Target, the bacterial UPF0311 protein FP816_20790: MESNPLPNEIHTEFVFEAKVGIGSTLVIGPSSRGKSQLIPITGGTFSGPNIQGTVVPGGADWQCTRPDGVMTICARYTLKTHDNALISVVNKGLVHMGKNPDGSPLVYVRTVPAFEAPVGPYDWLNKSIFLGTLTLAPPRDKQVIIRVYRVF

Starting design, an 87-residue minibinder: SDEDKEAYLKLLKKMTSKGGVANLDDLSEEERLAVYMMGQFIRNQLGGDISEEREELIERVEDGEATKEEAEEFFDLYFELMDKLRQ

Here is the predicted structure of the unmutated complex.
Amino acid sequence: MESNPLPNEIHTEFVFEAKVGIGSTLVIGPSSRGKSQLIPITGGTFSGPNIQGTVVPGGADWQCTRPDGVMTICARYTLKTHDNALISVVNKGLVHMGKNPDGSPLVYVRTVPAFEAPVGPYDWLNKSIFLGTLTLAPPRDKQVIIRVYRVF
Amino acid sequence: SDEDKEAYLKLLKKMTSKGGVANLDDLSEEERLAVYMMGQFIRNQLGGDISEEREELIERVEDGEATKEEAEEFFDLYFELMDKLRQ
């Protein structure tokens, strides 16, 4: 039995990949919300079909492990496009460890980046919901790899 | 759980399959993330009680420079802390 397409079905399209430099972990420790730490953001680059540029140094990823073991992330930083637009980012997500059904290790990490772009060619960032993933670059690069997808 | 431990022990075996150091070069991006997040979890759980020796252990694992024995210690520490969290 073939399934019919759902009305108003969600689709995603790739927007950009970022290679984000990270610093050493700064442990805050137990707090009112759980066990907290932060990871400095030291810079980086991003590139996609319709947007590209650099990551402005000075942001960070605030991480907190909840009592149930799920880690929340909240990365805050600025992107600078090749044509000098400055775009604010708050990238929130969930991370937890477990096992896939096939027995392989699971790291669940999914994010919902929010953007604030200036009036101009990147205003479409203000008008959509986006989803993201996070992986790790080779060890010596000291970088995470973020991929962002626009939800249609 | 003990079944979760089996998945991560397979990852350990993959990291140490070539002898010498436990390297990360043959791991996928997702597998490297798993190792990194294990280290972050250990730091998070130990907090200010983490010894310099344990911090150095985590760093060597993350950098792909740990010995097989150090990688085993890292995974054992992760499992110990996960078991403690889940009581």

The site is mostly β-strand, with a hydrophobic patch (target M71, V95, M97, V107, L134) bordered by polar residues such as K35, Q37, T65 and R147. Binder helix 2 lies across it, helix 1 sits by target G98, K99 and P105, and the end of helix 3 reaches target K142. All structures and binding outcomes here come from computation, not measurement. Mutations always refer to the binder, and the starting design is the first lead.

In silico, the D63N variant's affinity is on par with the current lead's. The helix 3 aspartate forms a salt bridge with target K142, whereas neutral asparagine only grazes K142 and P139. That charge pair seems to contribute little, and D63 stays.

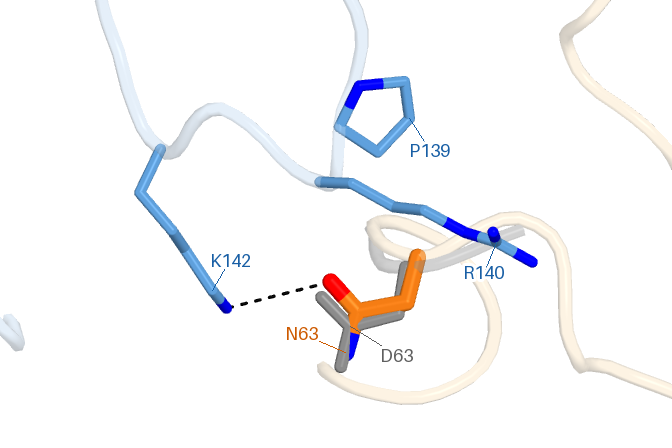
D63N beside target P139, R140 and K142, with the old side chain gray, the new one orange and target residues blue. Only one of the repeated predictions is pictured each time, with dashes for its possible hydrogen bonds; the text goes by what most predictions agree on, which may be fewer bonds.

D4E+Y8F+Q45M is predicted to have essentially no effect on binding. E4 touches target G98 as D4 did. F8 still rests against target M97 and P105 but lacks the hydroxyl for hydrogen bonding to the G98 and L106 backbone, and M45 gives up a hydrogen bond to target K35. Small gains along helix 2 may compensate. None of the three is kept.

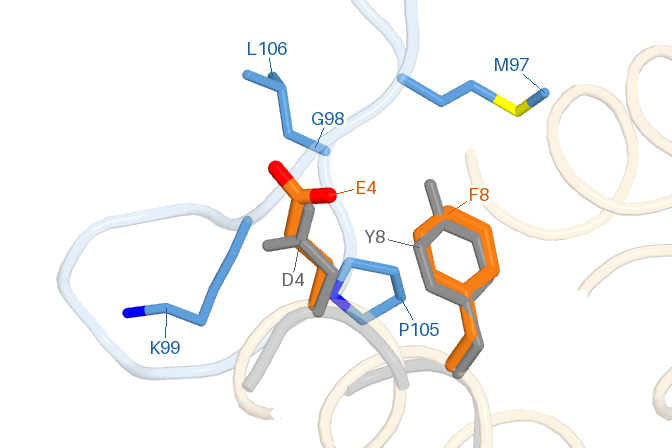
Y8F and D4E with target M97, G98, K99, P105 and L106.

Engineered into the current lead, E30K+L33Y preserves predicted binding. In helix 2, L33 lies against target V107, L134 and T135. Tyrosine extends to V109 and L136 and hydrogen bonds to the L134 backbone, while K30 finds no steady partner. The extra bulk brings no net benefit in this pairing, so the lead stands.

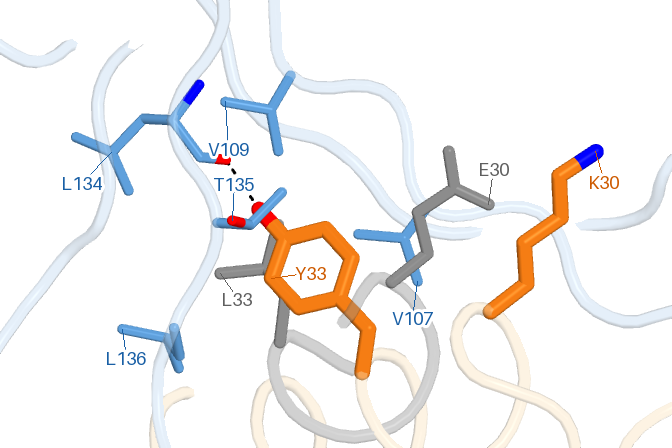
L33Y and E30K with target V107, V109 and L134 to L136.

The M37Y+N44Q+G48P variant's computed affinity also roughly matches the current lead's. In the hydrophobic patch, Y37 trades target M97 for V107 and V109. Q44 keeps a hydrogen bond to target T65 but loses K35, and the loop proline only brushes target V27 to G29. Gains and losses may cancel, and the set is dropped.

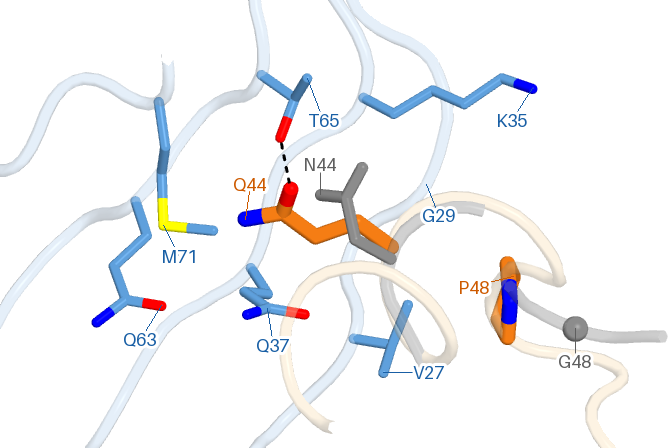
N44Q and G48P near target V27, G29, K35, Q37 and T65.

E3D makes no real difference to modelled binding. The shorter acid in helix 1 keeps the salt bridge to target K99 but no longer lies along it, which suggests that this packing matters little. E3 stays.

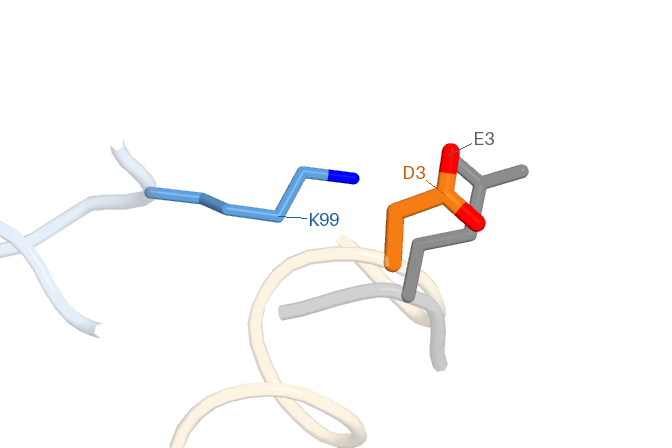
E3D and target K99.

Introduced into the current lead, E29K leaves predicted binding about the same and is not adopted. The helix 2 glutamate hydrogen bonds to target T135 and pairs with R147, while lysine makes no lasting contact. Exposed polar pairs compete with water, which may be why even a charge reversal is tolerated.

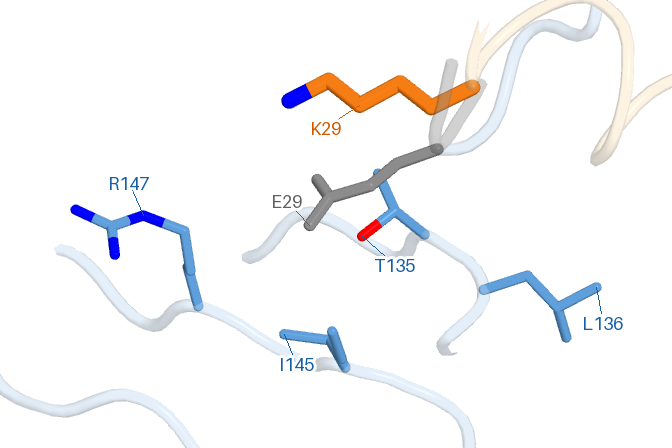
E29K with target T135, L136, I145 and R147.

In silico, the L24F variant's affinity is level with the current lead's. This loop residue touches target P139 as either leucine or phenylalanine, so the ring finds no additional partner. L24 remains.

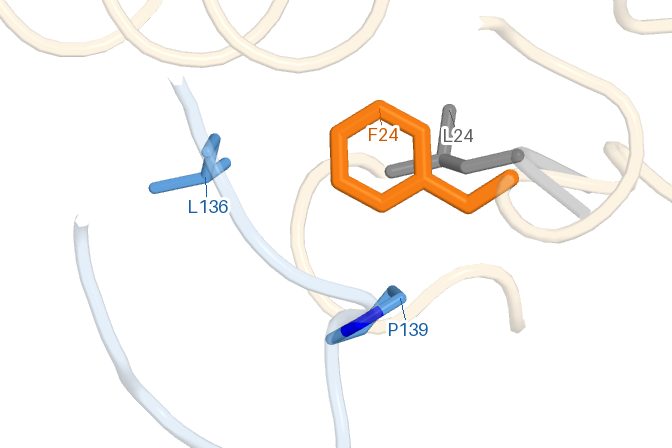
L24F beside target L136 and P139.

M37F is predicted to improve binding and becomes the current lead. Methionine in the middle of helix 2 contacts target M71, V95 and M97. Phenylalanine keeps all three and adds V107 and L134. A rigid, wholly nonpolar ring probably fills this patch better than a slender, flexible chain.

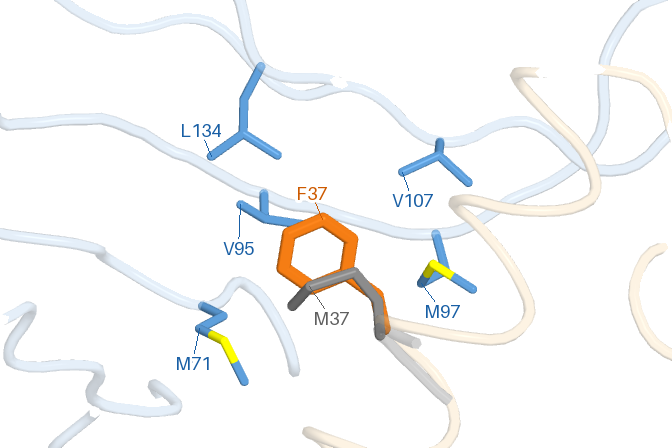
M37F among target M71, V95, M97, V107 and L134.

Added to the current lead, A34L tightens predicted binding and is carried forward. Alanine, about a helical turn from binder F37, hardly reaches target M97, P105 and V107, whereas leucine sits against all three. Binder F41 and Y78 also pick up M97. Helix 1 loses some contacts, but filling this hydrophobic gap apparently outweighs them.

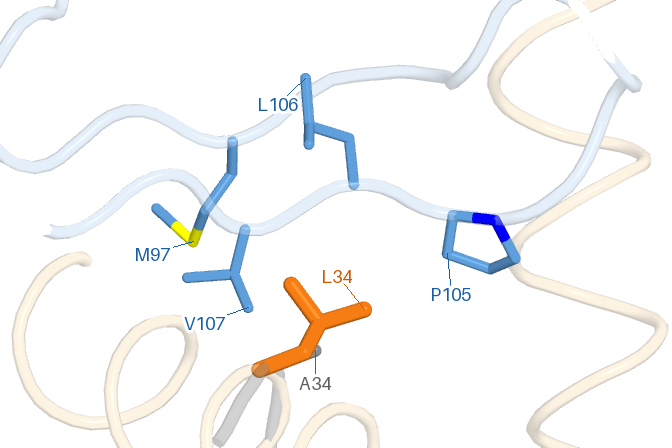
A34L with target M97, P105, L106 and V107.

The D4E+E30D+E62V variant's computed affinity improves over the current lead's, and all three mutations are kept. The longer E4 reaches target G98, D30 skims target V107 as E30 did, and V62 loses a faint contact with target P139. Binder R32 also gains a hydrogen bond to the target A137 backbone. These modest changes don't clearly explain the gain, and no single mutation can take the credit.

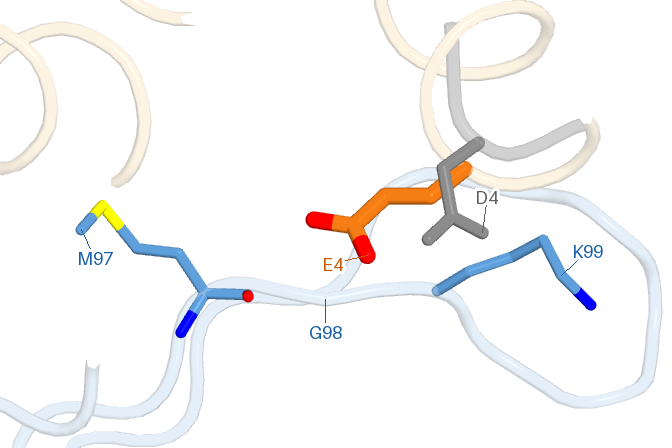
D4E near target M97, G98 and K99.

A7D+F37Y+N44Q is predicted to weaken binding sharply and is discarded. D7 keeps target P105 but loses K99, and neighboring helix 1 contacts disappear. Y37 brings a hydroxyl into the hydrophobic patch and loses target L134, while Q44 lets go of target K35. Y37 and Q44 were tolerated together earlier, but tyrosine was then replacing methionine. Giving up phenylalanine may cost more, and the new charge at position 7 could add to the damage.

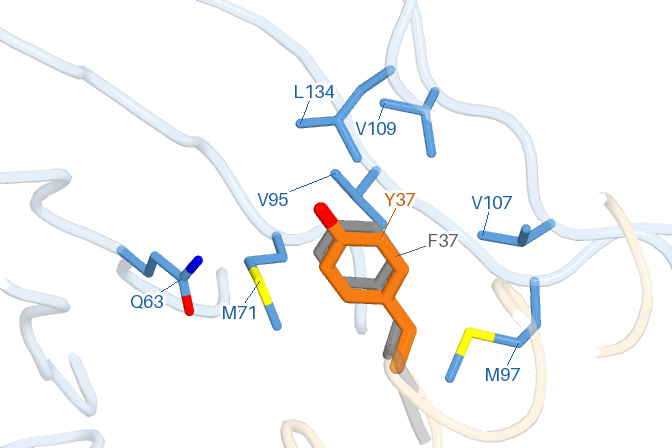
F37Y with target M71, V95, M97, V107, V109 and L134.

Built into the current lead, L33A+N44A strengthens predicted binding, and the pair is retained. A33 gives up target V107, V109, L134 and L136 and touches only T135. A44 loses the hydrogen bonds to target K35 and T65 but keeps one from its backbone to target Q37. The lost contacts don't explain an improvement. Alanine may stabilize helix 2 or let it seat more comfortably, but neither mutation is tested alone.

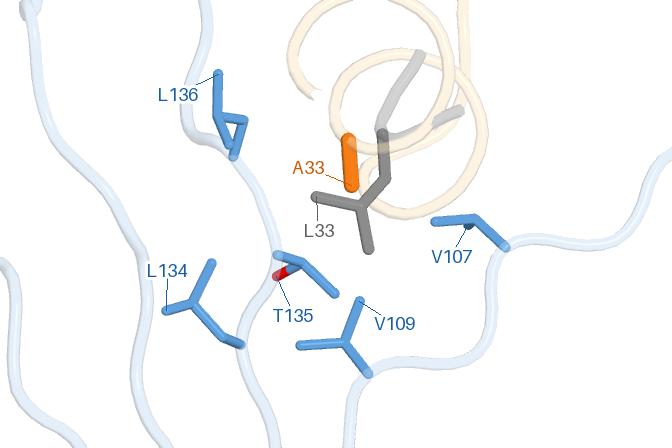
L33A with target V107, V109 and L134 to L136.

In silico, the D63Y variant's affinity is comparable to the current lead's. Tyrosine lies against target K142 in place of the salt bridge, and binder E59 takes over the charge pairing. As with D63N, the position looks permissive, and the lead is unchanged.

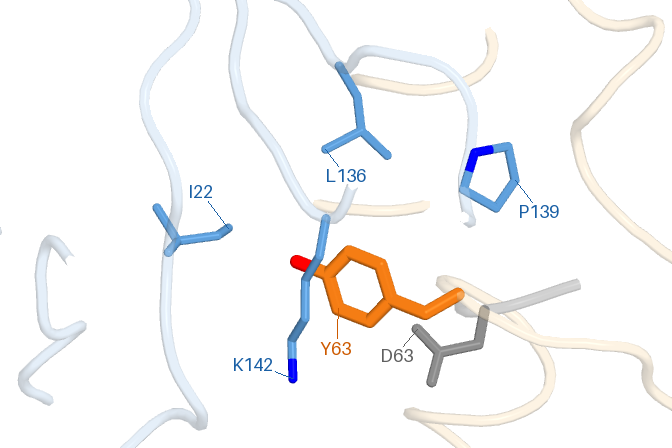
D63Y with target I22, L136, P139 and K142.

A7Y+Y8F weakens modelled binding and is set aside. Y7 adds target S104 to its P105 contact, but F8 loses the hydrogen bonds to the target G98 and L106 backbone, and binder E4 comes away from G98. Y8F was tolerated in an earlier combination, so bulk at position 7 may be at least as responsible as the missing hydroxyl.

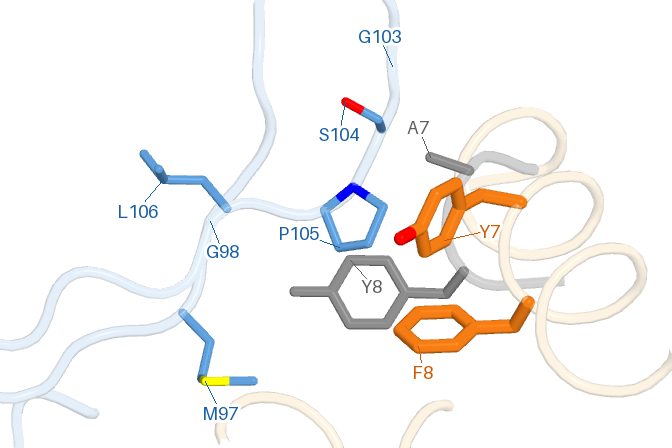
Y8F and A7Y with target M97, G98 and G103 to L106.

Engineered into the current lead, F37M+R43Q+Q45E greatly loosens predicted binding and is not kept. M37 exchanges target V109 and L134 for M97 and V107. Q43 leaves target T25 and V27 to hydrogen bond with K35, while E45 loses its link to that lysine. The whole binder shifts as well. Undoing M37F probably contributes, though the other two mutations may share the cost.

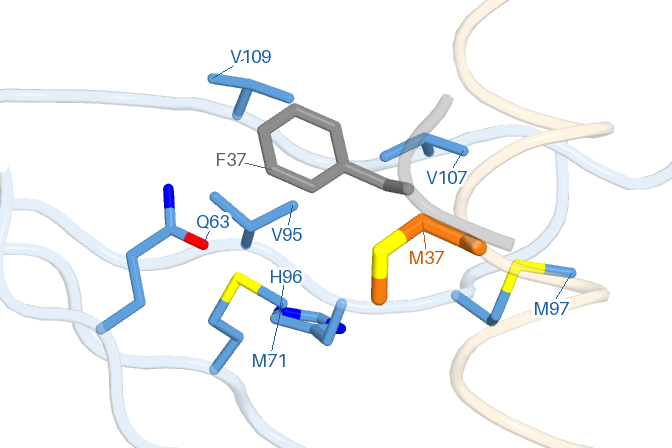
F37M among target M71, V95, M97, V107 and V109.

The M38F+L85A variant's computed affinity declines relative to the current lead's, so the lead stays. F38 in helix 2 makes fuller contact with target M97, while A85 in helix 4 loses a light touch on target P67 to G69. Binder Y8 also loses its hydrogen bond to target L106. The cause is unclear, though crowding near M97 or poorer packing within the binder is possible.

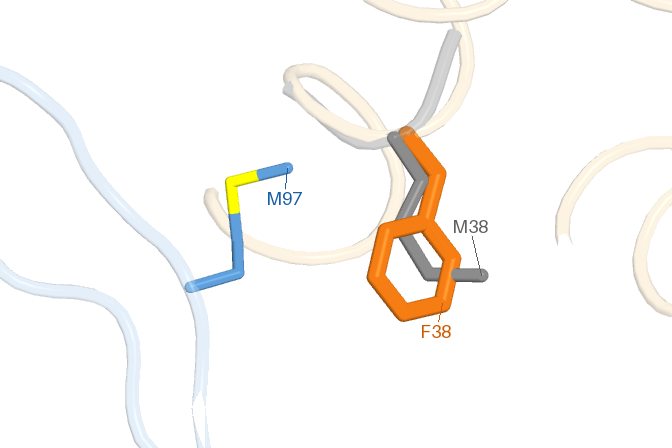
M38F and target M97.

A7N+F37L+A44G is predicted to weaken binding substantially and is dropped. N7 hydrogen bonds to the target G103 backbone, but binder E3 and E4 lose their packing. L37 keeps target V95 and gains M97 and V107 while giving up M71, V109 and L134. G44 moves its backbone hydrogen bond from target Q37 to K35. An underfilled patch and a glycine-destabilized helix are both plausible causes.

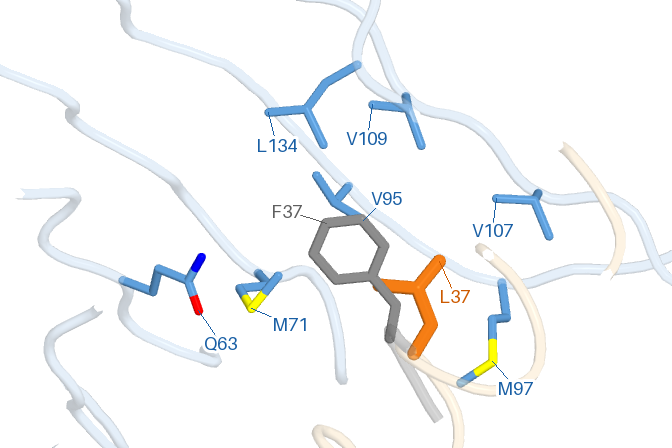
F37L with target M71, V95, M97, V107, V109 and L134.

Placed in the current lead, R32M+F37V+L85V severely loosens predicted binding and is rejected. The variant cannot be positioned reliably on the target, so its contacts are unknown. Methionine cannot reproduce the arginine's hydrogen bonds to the target L136 and A137 backbone, and valine is probably too short to span the patch under F37. Position 85 had only marginal contact to begin with.

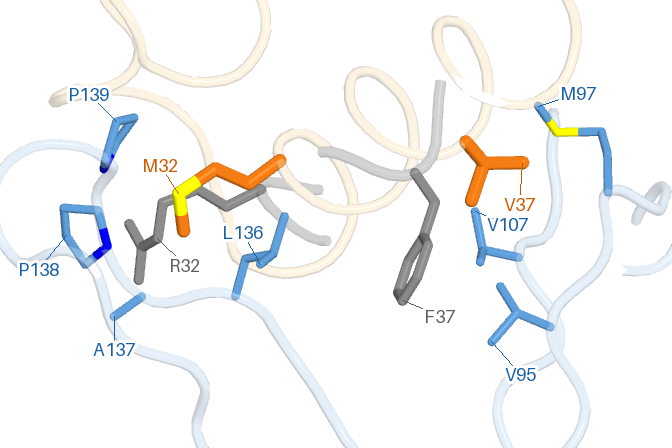
F37V and R32M with target V95, M97, V107 and L136 to P139.

The best design overall is the lead that emerged from L33A+N44A, carrying D4E+E30D+L33A+A34L+M37F+N44A+E62V. Its interface is modelled with confidence, and its predicted binding is far better than the starting design's.

Final design: SDEEKEAYLKLLKKMTSKGGVANLDDLSEDERALVYFMGQFIRAQLGGDISEEREELIERVVDGEATKEEAEEFFDLYFELMDKLRQ

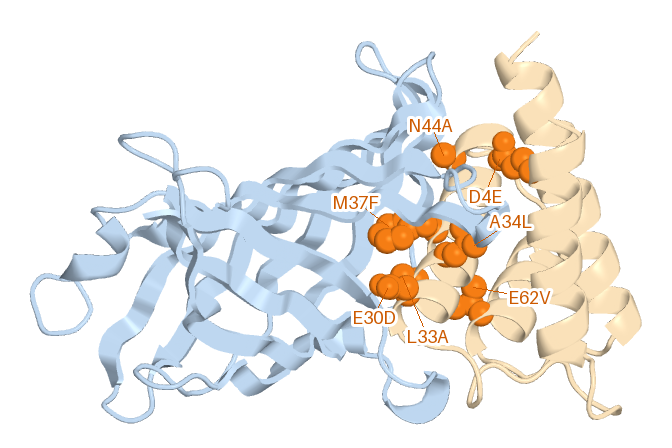
The final complex, with the target pale blue, the binder pale orange and side chains that differ from the start as orange spheres.

For this target, the predictions favor a helix that fills the hydrophobic patch at two positions: phenylalanine at binder 37, over target M71, V95, V109 and L134, and leucine at binder 34, against target M97, P105 and V107. These are the only gains traced to single mutations. Alanines at binder 33 and 44 are favored as a pair, and E4, D30 and V62 as a group.

Binder Y8 and R32 hydrogen bond to the target backbone on either side and are reasonable to keep, as are R43 and Q45, though none is tested alone. Binder positions 3, 24, 29 and 63 tolerate the substitutions tried, so the peripheral salt bridges seem to offer little leverage.

The predictions argue against replacing F37 with a smaller side chain or tyrosine, enlarging A7, putting glycine at binder 44, or combining M38F with L85A. All of those warnings come from variants with several mutations, so they are less certain than the case for F37 and L34.